The target was a phage integrase from Shewanella, or possibly a single domain of it. The site lay across a helical face and the loops beside it, and offered a mixture of nonpolar, polar and charged side chains. The binder was a nanobody of 121 residues. All structures and binding effects described here were computed, and none was measured.

Target sequence: MFYVYGVSMTLARKVAKKKCSTHDGVHPNRRLLTPEEYQAKLDEMTAERYKKMKPQRLSHSLSTPSLCSQYIALANTQEAHRDLHVRYRKSTGKTNPKTRKEIFSWVVYTGGLAA

Starting nanobody: QVQLVESGGGLVQAGGSLRLSCAASGYTSSIKIMGWFRQAPGKEREGVAAMFRRNGPTLYADSVKGRFTISRDKGKNTVYLQMDSLKPEDTATYYCAASSDAFFAPGDAQWGQGTQVTVSS

Predicted complex (target, then binder):
């Protein structure tokens, strides 16, 4: 199974919004921000997060690298993204002797992404 | 938040057709992508088809390409999945999904209740 990793503007905004206060100042002198002030603050925090966030898993599991490539191409027509790439788990050829389960490692897919 | 309601599932013979529908309501202006996932017992939920809101580009899983078609109504809040040339391996619960990102991110995607599709040989 394959997965798209990266940073999206939507993800950055979601993270920034969790930390974006609706008020300015500290107790007891807090005031409620106007919608314009709040939006400006949120936009600034979003841009900073977008620039600095490490790539994260953006997608559910996908069956092929080709499907990942198609998602990436079309996602970029919808909003800004950064550091888009594909990862998968690859068998090491080894088995855990206790569980008898195959051992996998995470690998960045480099096999060429056809449009 | 968005609410999704699927319909159109059922029992059908191999080679047959079904059409699924999914209507979105609530805060639908935030939706960037809608699509269909499926899950068979004991398997992970997998993407089947998707349609992006802006300009309507579509994606399909390789296993359904050429057999399934995603479309939408003029309002863009109802999507359809036309399923032709059905095979027993298409048997699953089909879920409608909508997301405010382009990838159905696990923490953002909203899901319908699911509709059963059973394809007999």
């Amino acid at each position: 199974m394959f997965y798209v990793y990266g940073v999206s503007m939507t993800l950055a905004r979601k993270v920034a919004k969790k930390k974006c206060s609706t008020h300015d100042g500290v107790h007891p002198n807090r005031r409620l921000l106007t919608p314009e002030e709040y939006q400006a603050k949120l936009d600034e925090m979003t841009a900073e997060r977008y620039k600095k966030m490490k790539p994260q898993r953006l997608s559910h599991s996908l069956s092929t690298p080709s499907l990942c490539s198609q998602y990436i191409a079309l996602a970029n027509t919808q909003e800004a993204h950064r550091d888009l790439h594909v990862r998968y788990r690859k068998s090491t050829g080894k088995t855990n002797p206790k569980t008898r389960k195959e051992i996998f490692s995470w690998v960045v897919y480099t096999g060429g992404l056809a449009a | 938040q968005v609410q999704l309601v699927e319909s159109g599932g059922g029992l059908v013979q191999a080679g047959g057709s079904l059409r699924l529908s999914c209507a979105a309501s609530g805060y639908t202006s935030s939706i960037k992508i809608m699509g269909w996932f499926r899950q068979a017992p004991g398997k992970e939920r997998e993407g089947v088809a998707a349609m992006f809101r802006r300009n309507g580009p579509t994606l399909y899983a390789d296993s359904v390409k050429g057999r399934f078609t995603i479309s939408r109504d003029k309002g863009k809040n109802t999507v359809y999945l036309q399923m032709d040339s059905l095979k027993p391996e298409d048997t699953a619960t089909y879920y409608c999904a909508a997301s405010s990102d382009a990838f159905f991110a696990p923490g953002d995607a909203q899901w319908g209740q699911g509709t059963q599709v059973t394809v007999s040989s």

Residues are numbered sequentially along each chain, not by an antibody convention. In the starting model, the nanobody's CDR2 loop lay along the target helix bearing Gln70, Tyr71, Leu74 and Ala75. CDR3 reached between that helix, the target loop around Leu58 and His60, and the helix carrying Lys14, while framework residues also met His60. Each design was compared with the reference, meaning the best design up to that point.

Mutation of phenylalanine 104 to threonine, in CDR3, was predicted to weaken binding greatly. The phenylalanine had only grazed the target's Leu58, His60 and Tyr71, yet without it the nanobody could not be placed reliably on the target. Such light contacts did not explain the loss, though the ring may have helped to shape its own loop. The starting design remained the reference.

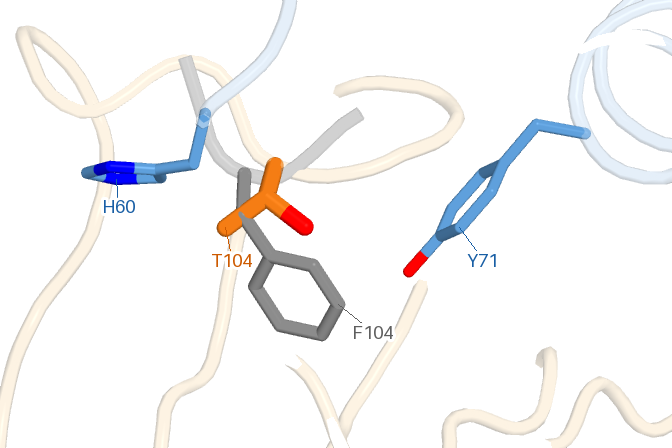
Phenylalanine 104 to threonine, overlaid on the earlier pose near target His60 and Tyr71, with the old side chain gray, the new one orange and target residues blue. Dashes in these pictures mark polar contacts in a single prediction; some don't hold up in repeat predictions, and the text doesn't count them.

Carrying isoleucine 33 to alanine, phenylalanine 52 to asparagine and proline 106 to alanine, the nanobody formed a far weaker predicted interaction and was set aside. In the reference, Ile33 of CDR1 had brushed the target's Tyr71, Phe52 of CDR2 had covered Leu74, Ala75 and Gln78, and Pro106 of CDR3 had rested against His60. No dependable binding geometry emerged for the variant. All three mutations removed nonpolar surface, but their separate effects could not be told apart.

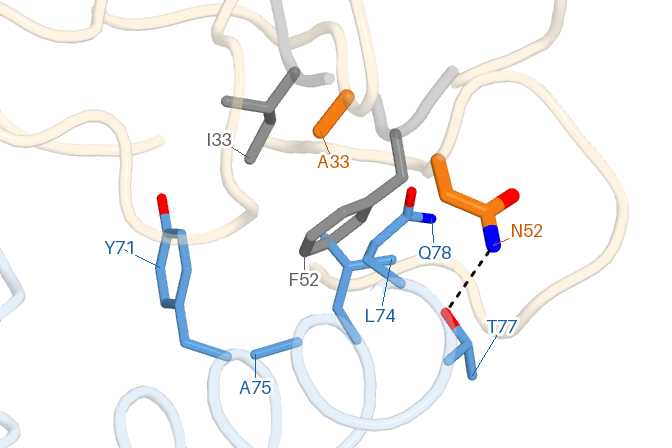
Phenylalanine 52 to asparagine and isoleucine 33 to alanine, with target Tyr71, Leu74, Ala75, Thr77 and Gln78.

Upon mutation of phenylalanine 103 to serine, the complex was predicted to form much less readily. This CDR3 ring had sat among the target's Val4, Leu58, Ser59, Tyr71, Ala75 and His81, bridging a strand, a helix and loops. A small hydroxyl side chain could hardly fill so large and nonpolar a space, which probably explains why the model settled on no clear arrangement. Phenylalanine was kept.

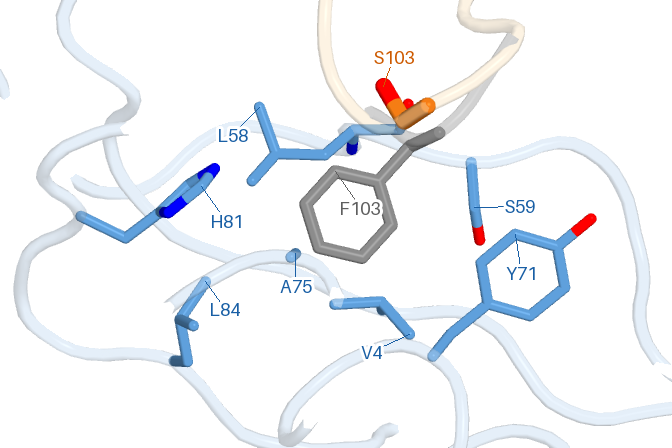
Phenylalanine 103 to serine, overlaid on the earlier pose among target Val4, Leu58, Ser59, Tyr71, Ala75, His81 and Leu84.

Predicted affinity following mutation of lysine 32 to histidine, in CDR1, turned out lower. The lysine had made only glancing contact with the target's Thr10, Gln78 and Glu79, and the histidine held no persistent contact at all. Elsewhere, the nanobody's Pro106 left the target's His60. A rigid ring may have suited this edge of the site less well than a flexible chain, and the reference was unchanged.

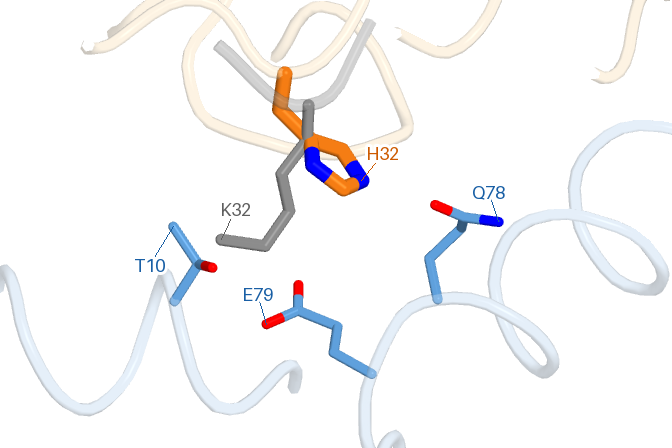
Lysine 32 to histidine, with target Thr10, Gln78 and Glu79.

In predicted binding, the alanine 50 to valine variant was improved, and it became the reference. This CDR2 residue itself made little contact, skimming the target's Tyr71 as alanine and His60 as valine. Around it, however, the nanobody's Ile33 closed on Tyr71, Leu59 reached Leu67, and Asp101 gained a hydrogen bond to Ser8. In exchange, Pro106 and Trp111 came away from the target's His60, and Gly107 lost its backbone hydrogen bond to Lys14. The added bulk seemed to act indirectly, reseating the nanobody against the helix.

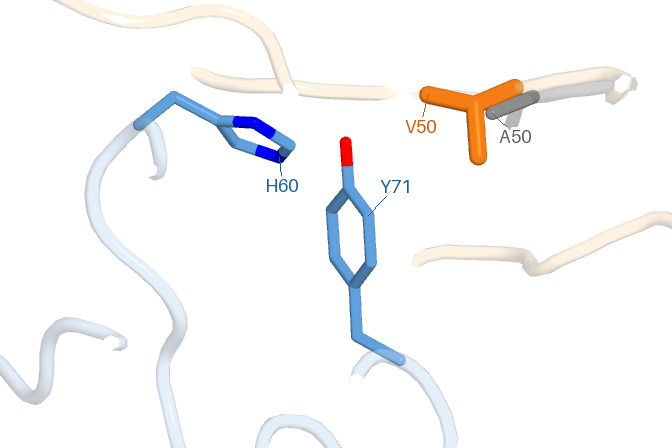
Alanine 50 to valine, with target His60 and Tyr71.

Mutation of aspartate 108 to glutamate, in CDR3, was predicted to leave binding about the same. Both acids formed a salt bridge with the target's Lys14, and the longer glutamate also lay against Leu11 and Lys14. The nanobody's Asp101 lost its hydrogen bond to Ser8 but escaped the like charge of the target's Glu79. These changes may have cancelled, with the shared negative charge mattering more than chain length. Aspartate stayed.

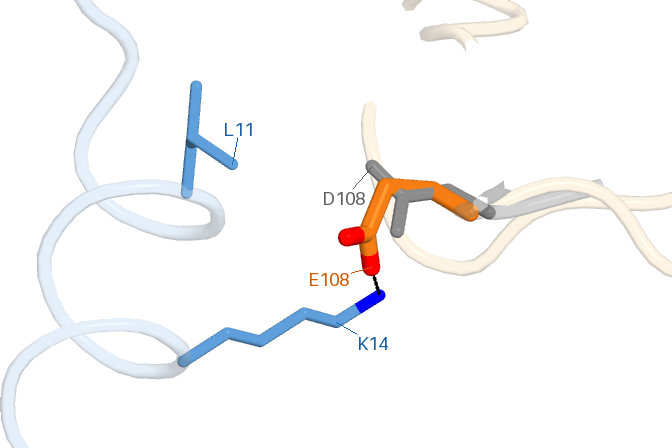
Aspartate 108 to glutamate, with target Leu11 and Lys14.

With threonine 58 mutated to arginine in CDR2, the nanobody's modelled interaction was weaker than that of the reference. Either side chain scarcely reached the target's Leu74, so the new charge found no partner. The nanobody's Lys32 also lost contact with the target's Glu79, but the contacts gave no clear cause for the decline. The mutation was dropped.

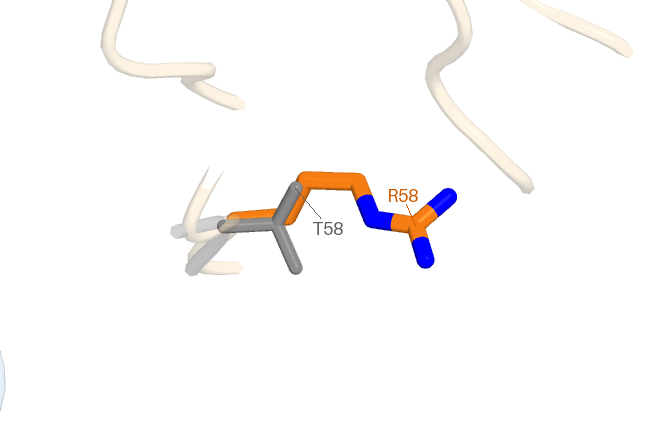
Threonine 58 to arginine, with no target residue close enough to be drawn.

Upon mutation of lysine 32 to tyrosine, the complex was expected to form less readily. By now the lysine lay against the target's Glu79, and the tyrosine did likewise, so no lost contact accounted for the result. Like histidine before it, tyrosine put a ring at this position, which suggested that rings fitted poorly here. Lysine was retained.

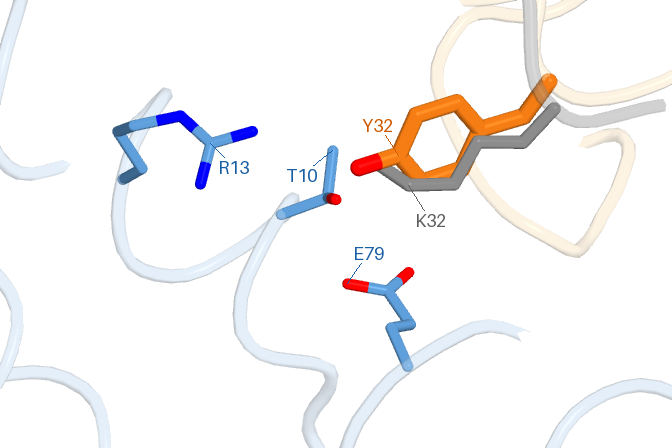
Lysine 32 to tyrosine, with target Thr10, Arg13 and Glu79.

Computed affinity following mutation of leucine 59 to threonine fell sharply. The CDR2 leucine had spanned Leu67, Gln70 and Tyr71 on the target helix, whereas the variant gave no trustworthy model of the complex. This version of the interface may have depended on the leucine's reach along the helix, although that need not hold in other surroundings. The reference stood.

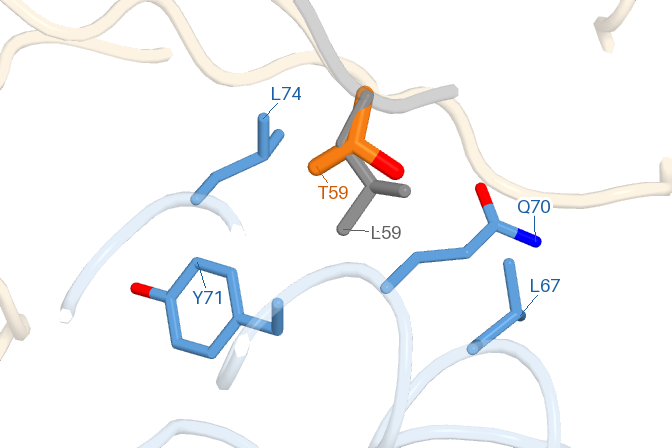
Leucine 59 to threonine, with target Leu67, Gln70, Tyr71 and Leu74.

The phenylalanine 104 to tyrosine variant was severely impaired in predicted binding and was discarded. The phenylalanine had shared a backbone hydrogen bond with the target's His60, and the tyrosine's backbone bonded to both His60 and Tyr71. The nanobody's Trp111 regained His60, while Lys32 lost Glu79 and Phe103 lost the target's Ser59. These shifts seemed too modest for the outcome. Taken with the threonine result, they suggested a position that needed a ring and had little tolerance for a hydroxyl.

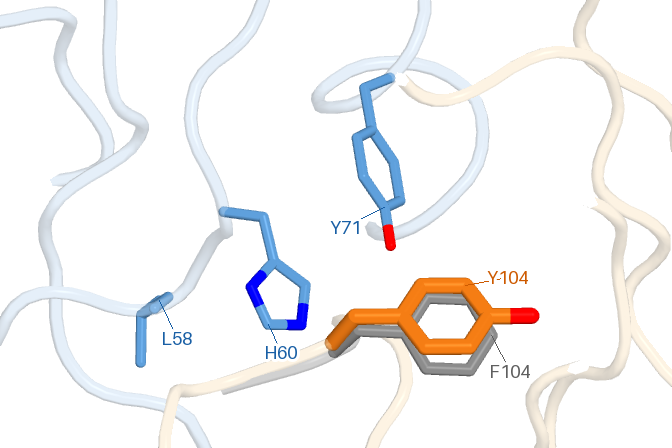
Phenylalanine 104 to tyrosine, with target Leu58, His60 and Tyr71.

Mutation of phenylalanine 52 to methionine was predicted to have little effect on binding. Methionine covered the same target residues as the ring had, namely Tyr71, Leu74, Ala75 and Gln78, and the backbone of the nanobody's Phe104 gained a hydrogen bond to Tyr71. This patch apparently accepted a sizeable nonpolar side chain whether or not it was aromatic. With no clear gain, the reference was kept.

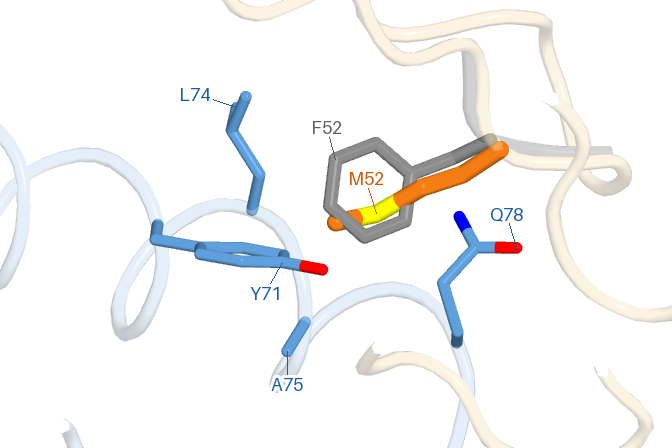
Phenylalanine 52 to methionine, with target Tyr71, Leu74, Ala75 and Gln78.

Carrying alanine 105 to arginine in CDR3, the nanobody formed a stronger predicted interaction, and this design became the reference. The alanine had touched the target's Leu58 and shared a backbone hydrogen bond with it. Arginine preserved both, extended to Leu11 and added a hydrogen bond to the backbone of the target's Arg57. The nanobody's Phe104 also gained a backbone bond to Tyr71, while Ile33 lost contact with that residue. Arginine probably helped through its long aliphatic stem and hydrogen-bonding tip, since it formed no salt bridge.

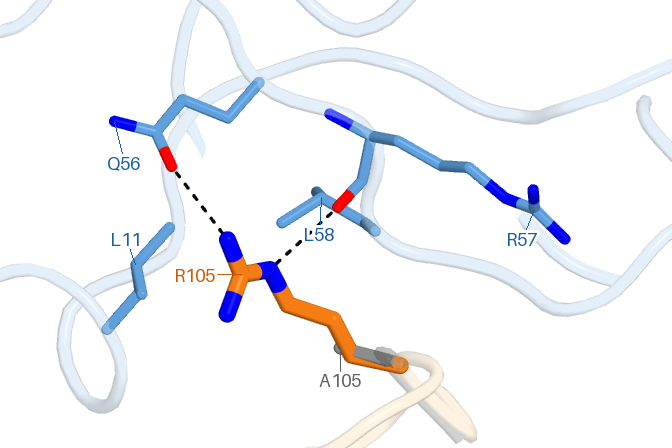
Alanine 105 to arginine, with target Leu11, Gln56, Arg57 and Leu58.

Upon mutation of phenylalanine 52 to tryptophan, leucine 59 to valine and serine 100 to aspartate, the complex was predicted to form more readily, and all three were carried forward. Tryptophan laid a broader ring over the same target residues, Tyr71, Leu74, Ala75 and Gln78. Valine kept Gln70 and Tyr71 but gave up Leu67. In CDR3, serine had only approached the target's Thr10 and Lys14, whereas aspartate made a salt bridge with Lys14. The nanobody's Val50 now met Tyr71, and Phe104 lost its bond to it. The larger ring and the new charge pair were both plausible contributors, but no mutation was tested alone.

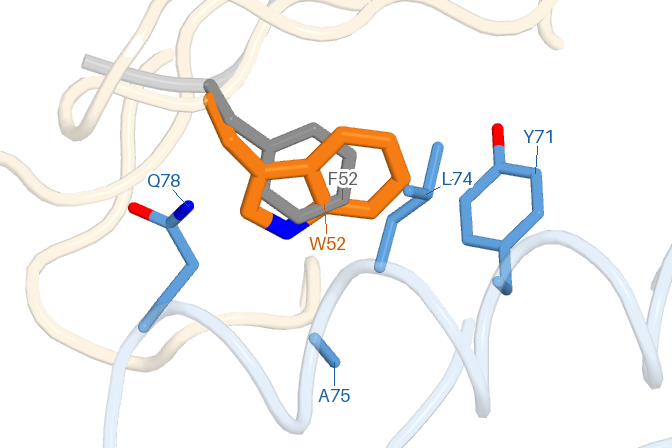
Phenylalanine 52 to tryptophan, with target Tyr71, Leu74, Ala75 and Gln78.

Modelled affinity following mutation of lysine 32 to serine was essentially unchanged, and the lysine stayed. It had been hydrogen bonded to the target's Thr10 and in contact with Glu79, while serine merely skirted Gln78. Those contacts and the positive charge thus appeared dispensable in this reference. The earlier losses with histidine and tyrosine were therefore more easily attributed to their rings than to the missing lysine.

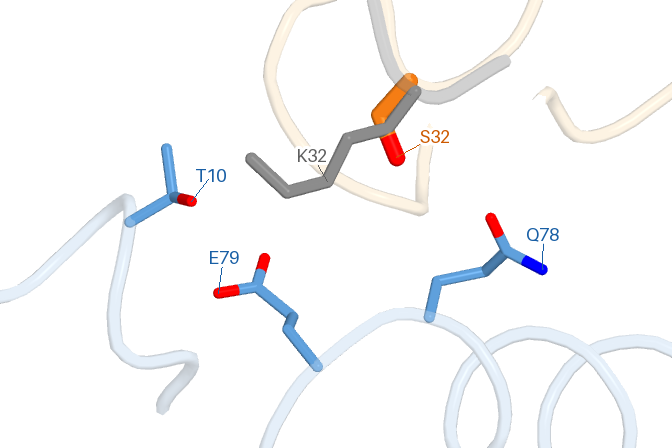
Lysine 32 to serine, with target Thr10, Gln78 and Glu79.

In predicted binding, the valine 59 to serine variant was level with the reference and was not adopted. Serine kept the contact with the target's Tyr71 and replaced the valine's packing against Gln70 with a hydrogen bond. The nanobody's Arg53 gained a backbone hydrogen bond to Gln78, while Arg105 drew near the like-charged Lys14. A small polar residue was thus tolerated where threonine had earlier been very costly. The intervening mutations may have reduced the dependence on this position, but the contacts did not settle the matter.

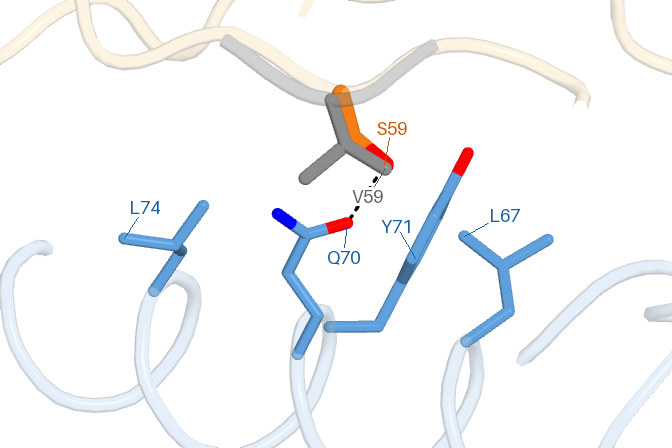
Valine 59 to serine, with target Leu67, Gln70, Tyr71 and Leu74.

Mutation of phenylalanine 103 to serine, made this time in the current reference, was predicted to weaken binding greatly and was rejected. The ring had engaged the target's Val4, Leu58, Ser59, Tyr71, Ala75, His81 and Leu84, of which serine retained only Leu58. The nanobody's Val50 shifted from Tyr71 to His60, Ala102 lost Ala75, and Lys32 lost Glu79. Gains elsewhere had evidently not made up for leaving this pocket empty.

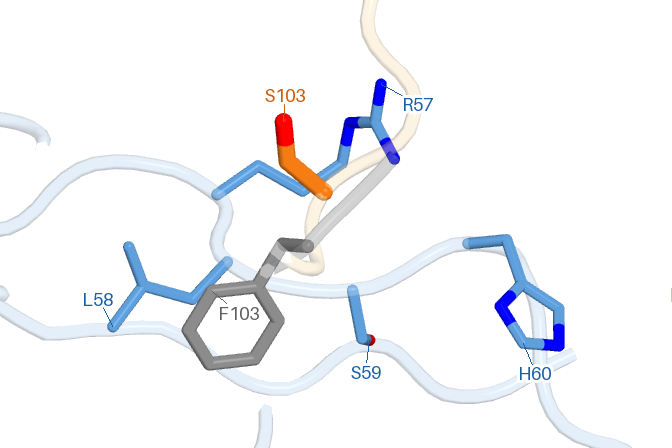
Phenylalanine 103 to serine, with the earlier nanobody overlaid on the new pose near target Arg57, Leu58, Ser59 and His60.

The best design overall combined alanine 50 to valine, phenylalanine 52 to tryptophan, leucine 59 to valine, serine 100 to aspartate and alanine 105 to arginine. It was predicted to bind far better than the starting nanobody, and its interface was modelled with confidence.

Final nanobody: QVQLVESGGGLVQAGGSLRLSCAASGYTSSIKIMGWFRQAPGKEREGVAVMWRRNGPTVYADSVKGRFTISRDKGKNTVYLQMDSLKPEDTATYYCAASDDAFFRPGDAQWGQGTQVTVSS

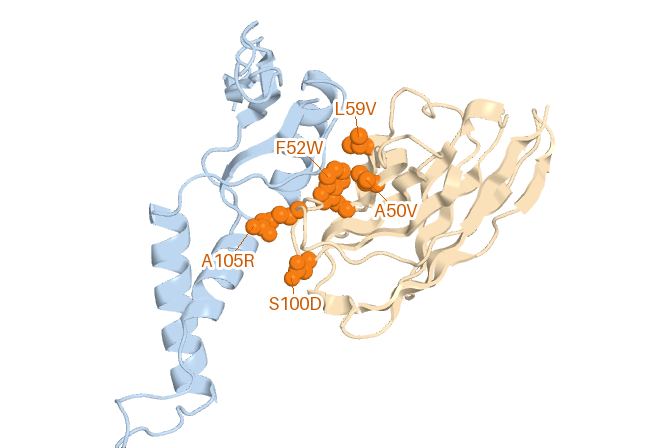
The whole final complex, with the target pale blue, the nanobody pale orange and the side chains that differ from the start as orange spheres.

The predictions favored a binder anchored by Phe103 in the pocket around the target's Leu58, Tyr71 and Ala75, with Phe104 preserved beside it. On the helical face from Tyr71 to Gln78, they favored a large nonpolar side chain at binder position 52, supported by valine at 50. The target's Leu58 and His60 offered backbone hydrogen bonds to CDR3, and arginine at binder position 105 added reach toward Leu11. The target's Lys14 was met by acids at binder positions 100 and 108, though the benefit of the former was never isolated.

Binder position 59 depended on its surroundings, with valine and serine both serving in the final background but threonine faring badly in an earlier one. The predictions argued against serine at binder position 103, threonine or tyrosine at 104, histidine or tyrosine at 32, arginine at 58, and removing nonpolar surface from 33, 52 and 106 together.